Interviewer: What is the target?

Designer: A DUF2187 domain-containing protein from Lactobacillaceae, possibly just one domain of it. The site is mostly strands and neighbouring loops, with many threonines and some charged residues. All structures and binding effects here are computed by a model, not measured in a laboratory.

Interviewer: The target sequence is: MDKENLNIGDIVTGKVNEDLESAFTGTVEKVYENSALVTITDFDAVDKANVSELNNKIVVNLKQLKAAKTK

The starting nanobody is: EVQLQASGGGLVQPGGSLRLSCAASGITISDYTMSWYRQAPGKQREVVATIPRDGGTYYQDSVEGRFTISRDMAKNTVYLQMNSLKPEDTAVYFCNALYTTDDFDQYWGQGTQVTVSS

Predicted starting complex, target first:
Amino acid sequence: MDKENLNIGDIVTGKVNEDLESAFTGTVEKVYENSALVTITDFDAVDKANVSELNNKIVVNLKQLKAAKTK
Amino acid sequence: EVQLQASGGGLVQPGGSLRLSCAASGITISDYTMSWYRQAPGKQREVVATIPRDGGTYYQDSVEGRFTISRDMAKNTVYLQMNSLKPEDTAVYFCNALYTTDDFDQYWGQGTQVTVSS
């Protein structure tokens, strides 16, 4: 997704290649040029130890994020 | 059709307690990840607490140990018990319902104002 379409406080889902096995959900805390800092709030139990190690924070490339659709 | 009705805000002194309620209609809360967010004037909206369908409950570091998110399935209602309130907790609090399995849709409730002041 594009930087212009992402705002702090937005709810996103992401999937990364290394740090976590499964898709996760979180809230955008900061937006950078090509990535965002996401506070992870919902994740698969398989990733519990890694999420704890990350202190519920992960930097994710914008191309790997999808924003929740507000109804 | 879908409504999230937030209530329970108010003015309280430091050290006091409030319980926020988010009554849901048009959805069944057990199918959703339910969260409380807050936004203070001039600040970014931030997640306060999240109770997923399964897995572990999330709390922001600044509220952990003071706030408790819970739900009552019979009343289809989510709560935020806020204890030991501080002036920095002053904000509008919003309830959010997130459907994570298909279209990744969310619903927002109207905010409820919490003011912690002497």

Numbering runs sequentially along each chain, and substitutions are always in the binder. What does P52F do?

Designer: P52, in CDR2, rests against target D42. The substitution is predicted to weaken binding greatly. No reliable pose emerges, perhaps because the ring cannot fit in these surroundings.

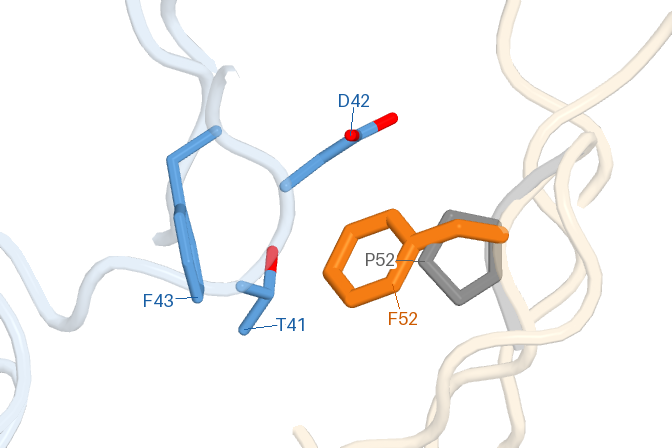
P52F overlaid on the earlier pose near target T41, D42 and F43, with the old side chain gray, the new orange and target residues blue. Dashes in these pictures mark polar contacts in a single prediction; only those that persist from model to model count as bonds in the text.

Interviewer: What about P52F/T100Y?

Designer: P52 again starts against target D42, while T100, in CDR3, grazes target T25 and D42. The pair is predicted to diminish binding sharply, leaving placement uncertain. P52F alone does likewise, so tyrosine's effect is unclear.

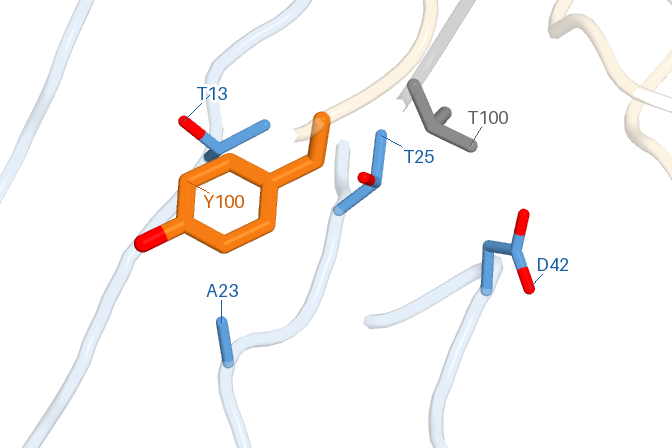
T100Y with target T13, A23, T25 and D42.

Interviewer: And Q106Y?

Designer: Q106, in CDR3, contacts target A68, hydrogen-bonds to T70 and pairs backbones with K69 and K71. Tyrosine is predicted to weaken binding severely. There is no dependable pose; its bulk may disturb that pairing.

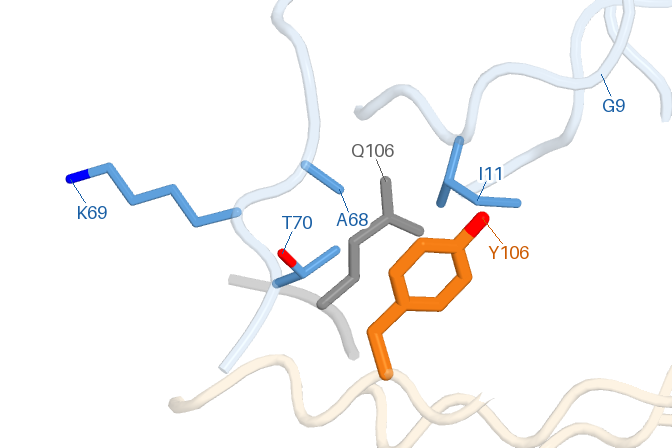
Q106Y with target I11, A68, K69 and T70.

Interviewer: How does T33S/Y99I fare?

Designer: T33, in CDR1, hydrogen-bonds to target D42; Y99, in CDR3, has no lasting contact. This design is predicted to boost binding and becomes the parent sequence. Serine keeps the bond and I99 stays off the target. Binder F104 gains target I11, while P52 loosens from D42. Neither substitution can be credited separately.

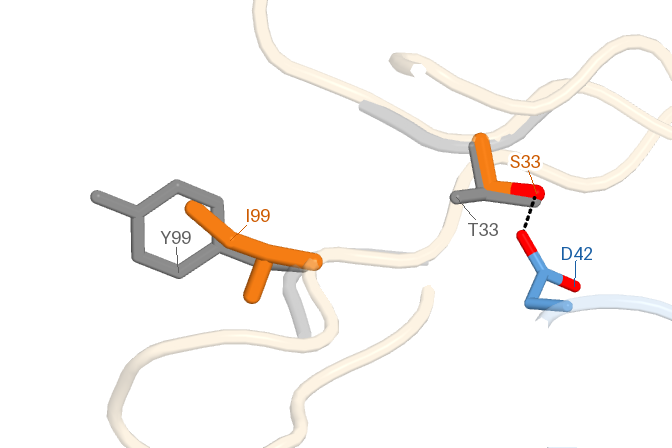
T33S/Y99I with target D42.

Interviewer: What happens with P52K/N96W?

Designer: P52 now only brushes target D42, and N96, in CDR3, brushes target I11. Together they are predicted to diminish binding greatly, with no trustworthy pose. Lysine could complement aspartate, but either larger side chain might crowd the interface.

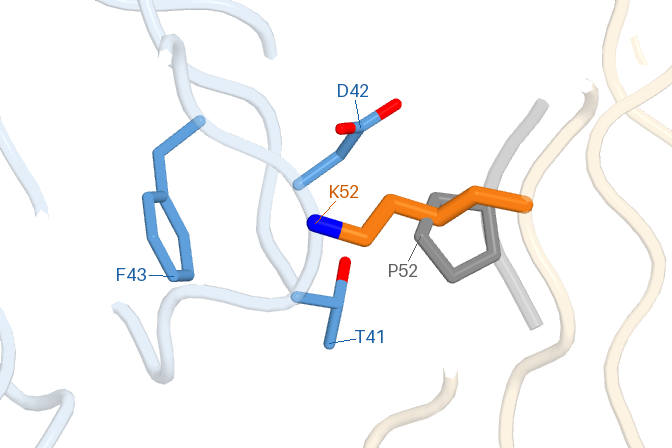
P52K with target T41, D42 and F43.

Interviewer: And S33G/T100V?

Designer: S33 hydrogen-bonds to target D42, and T100 lies against target T25. The design is predicted to weaken binding markedly. Glycine loses the bond, valine hardly reaches T25, and binder Y37 loses packing on target T27, although contacts with target K66 appear. Both substitutions remove hydroxyls, which this polar patch probably favors.

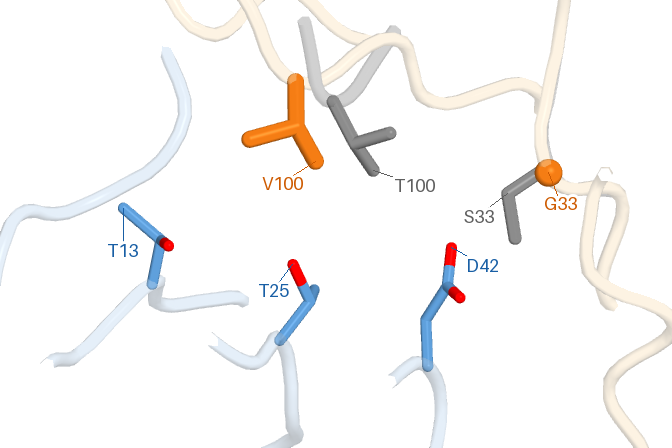
S33G/T100V with target T13, T25 and D42.

Interviewer: What of S33N/F104V?

Designer: S33 has its bond to target D42. F104, in CDR3, covers target I11, V12, T13, T25, A67 and A68 and pairs backbones with K69. The combination is predicted to diminish binding steeply. Without a reliable pose, crowding by asparagine and lost ring packing both remain possible causes.

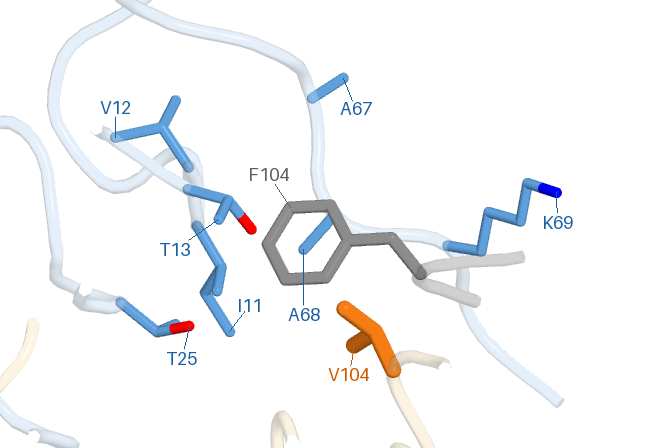
F104V with target I11, T13, T25 and A68.

Interviewer: How about T50E?

Designer: T50, in CDR2, sits against target T41. Glutamate is predicted to weaken binding greatly. No credible pose results, possibly because it brings a longer, negative side chain near target D42.

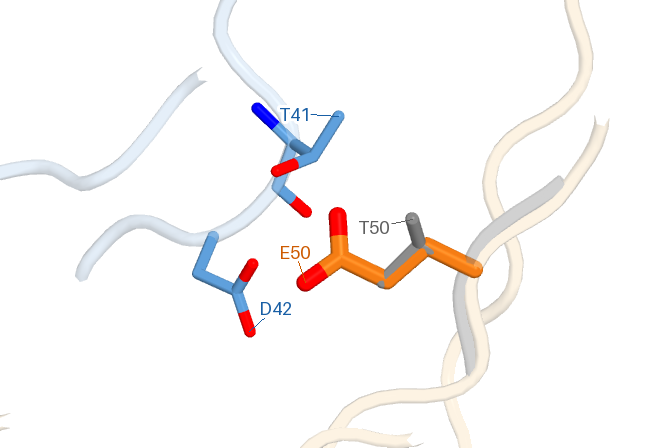
T50E overlaid on the earlier pose near target T41 and D42.

Interviewer: What does P52F do in the present parent sequence?

Designer: Proline makes only glancing contact with target D42. Here phenylalanine is predicted to strengthen binding, and it is carried forward. The ring spreads across target I40, T41, D42 and F43. Binder S33 adds a bond to target T41's backbone, and binder R53 forms a salt bridge with D42, though some packing elsewhere is lost. Only T33S/Y99I distinguishes this from the earlier P52F design; perhaps the smaller serine leaves room.

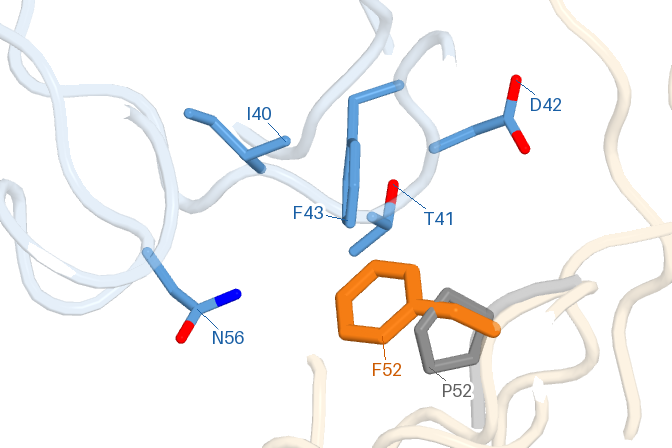
P52F near target I40, T41, D42 and F43, with the old binder overlaid on the new pose.

Interviewer: And Q106N?

Designer: Q106 now skims target I11, K69, T70 and K71. Shortening it is predicted to diminish binding substantially. The nanobody adopts a different pose, with N106 against target N50. Such light original contacts do not explain the move.

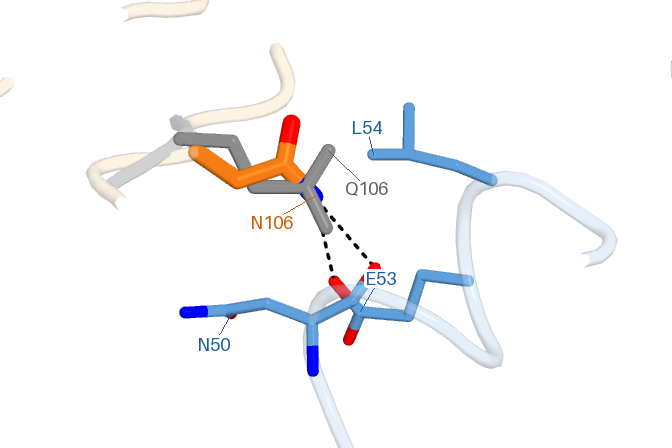
Q106N near target N50, E53 and L54, with the old binder overlaid on the new pose.

Interviewer: What follows from F104R?

Designer: F104 lies on target I11, T25 and A68. Arginine is predicted to weaken binding heavily. It finds no stable partner, the pose shifts, and binder T50, F52 and Y58 lose contacts. A charge probably suits this largely nonpolar patch poorly.

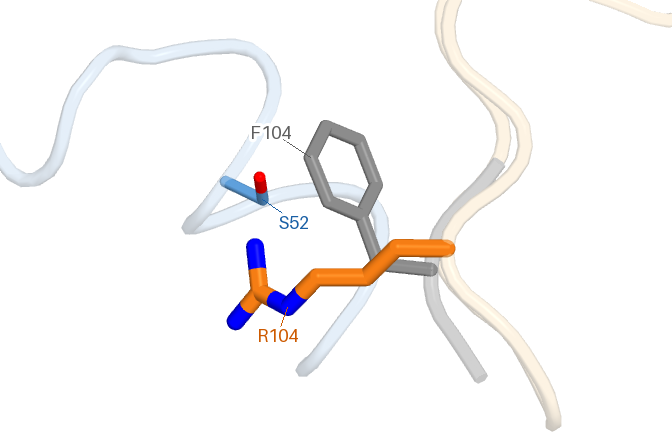
F104R near target S52, with the old binder overlaid on the new pose.

Interviewer: And Y107L?

Designer: Y107, in CDR3, has no persistent target contact in this parent sequence. Leucine is predicted to diminish binding drastically, leaving the pose unresolved. Contacts offer no explanation; tyrosine might support the loop's shape.

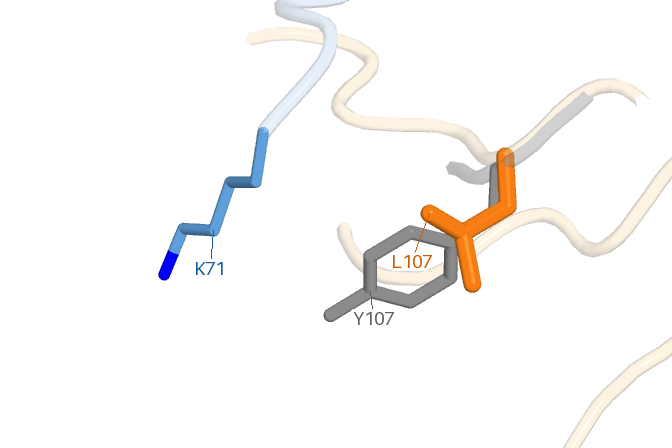
Y107L overlaid on the earlier pose near target K71.

Interviewer: How does Y58V compare?

Designer: Y58, in CDR2, leans on target T39, N56 and K57. The substitution is predicted to weaken binding. Valine retains only N56, presumably lacking the ring's reach.

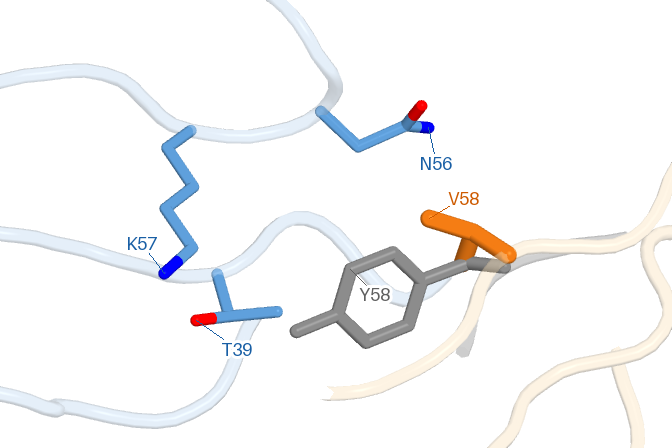
Y58V with target T39, N56 and K57.

Interviewer: What about F104L?

Designer: The ring contacts target I11, T25 and A68. Leucine is predicted to leave binding about the same, and the parent sequence stays. It keeps T25 and A68, suggesting a smaller hydrophobic group suffices.

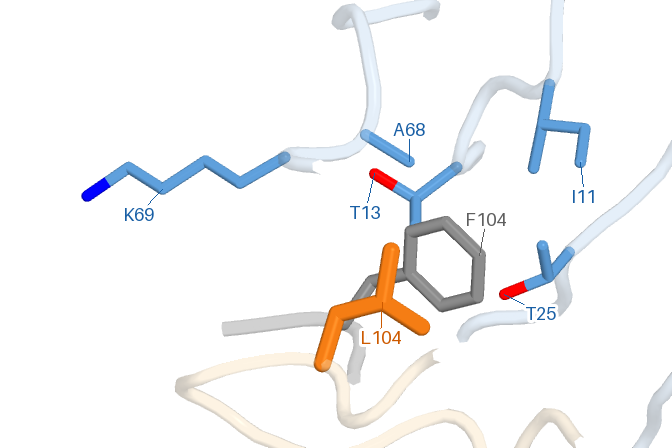
F104L with target I11, T25 and A68.

Interviewer: And D103N?

Designer: D103, in CDR3, just reaches target K69. Predicted binding is essentially unchanged, so aspartate stays. Asparagine hydrogen-bonds to target T13 and the A67 backbone, but these bonds may merely replace ones to water.

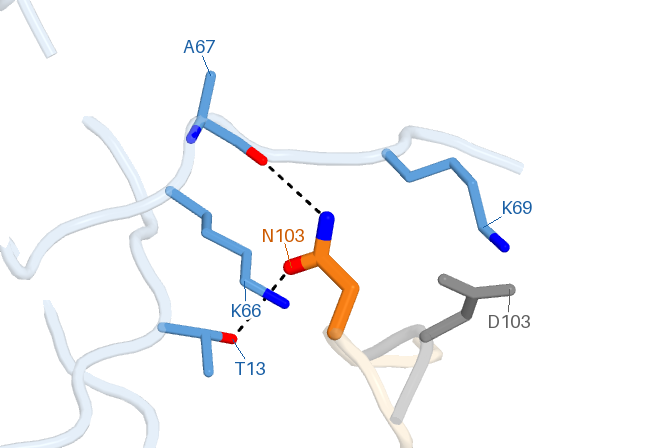
D103N with target T13, A67 and K69.

Interviewer: What does S33T do?

Designer: S33 nestles against target D42, hydrogen-bonding to it and to the T41 backbone. Restoring threonine is predicted to diminish binding sharply. The D42 bond survives, but the backbone bond goes, as does packing of binder V47 and T50 on T41, and of F52 on D42. The extra methyl probably crowds this patch, consistent with the earlier P52F results.

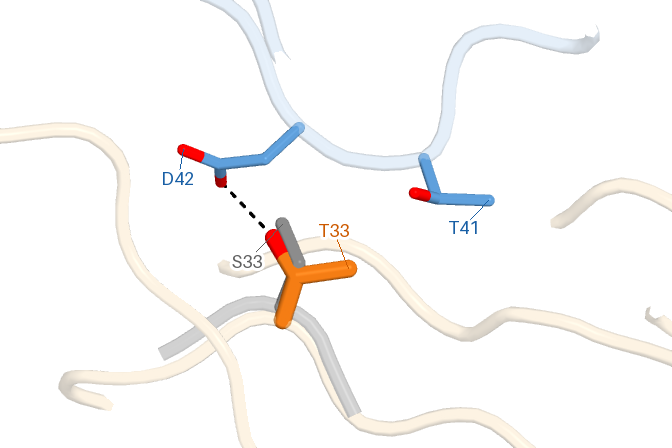
S33T with target T41 and D42.

Interviewer: And F104V/Q106N?

Designer: F104 rests on target I11, T25 and A68, while Q106 grazes I11 and K69 through K71. The pair is predicted to boost binding and becomes the parent sequence. V104 keeps A68, and N106 contacts T70 and pairs backbones with K71. Binder D103 gains a salt bridge and a backbone bond to K71, and binder W108 reaches T70. Since Q106N alone is unfavorable, valine may let the loop settle differently, but its effect alone is unknown.

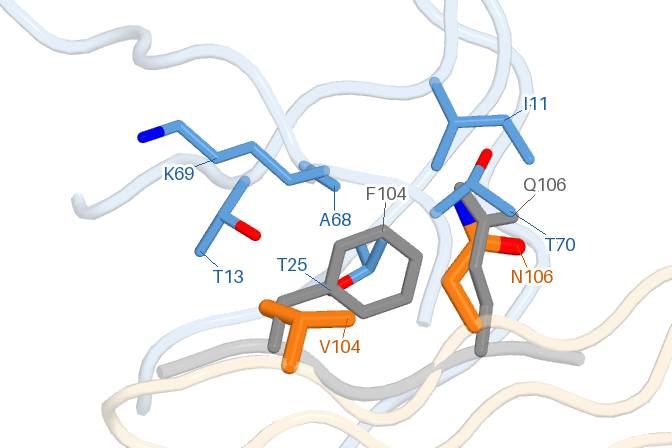
F104V/Q106N with target I11, A68, K69 and T70.

Interviewer: Which design is best overall?

Designer: That one, carrying T33S/P52F/Y99I/F104V/Q106N. It is predicted to strengthen binding greatly over the start, with a confidently modelled interface.

Its sequence is: EVQLQASGGGLVQPGGSLRLSCAASGITISDYSMSWYRQAPGKQREVVATIFRDGGTYYQDSVEGRFTISRDMAKNTVYLQMNSLKPEDTAVYFCNALITTDDVDNYWGQGTQVTVSS

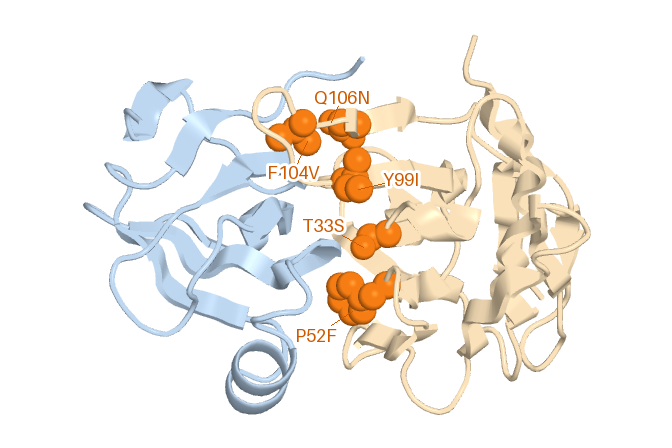
The final complex, with the target pale blue, the binder pale orange and side chains differing from the start as orange spheres.

Interviewer: What does this target want from a binder?

Designer: The predictions favor small hydroxyl side chains around target T25, T41 and D42, supplied by binder S33, T50 and T100. With serine at 33, they favor F52 across target T41 to F43, beside binder R53's salt bridge to D42. Binder Y58 supplies aromatic reach toward target T39 and N56, while framework Y37 and W108 cover target I11, though those two are never varied.

In CDR3, they favor a hydrophobic residue at 104 against target A68, valine when paired with N106, along with backbone pairing and acidic D103 and D105 at target K71. They disfavor threonine at 33 alongside F52, glutamate at 50, valine at 58, arginine at 104, tyrosine at 106, leucine at 107 and N106 with F104 still in place.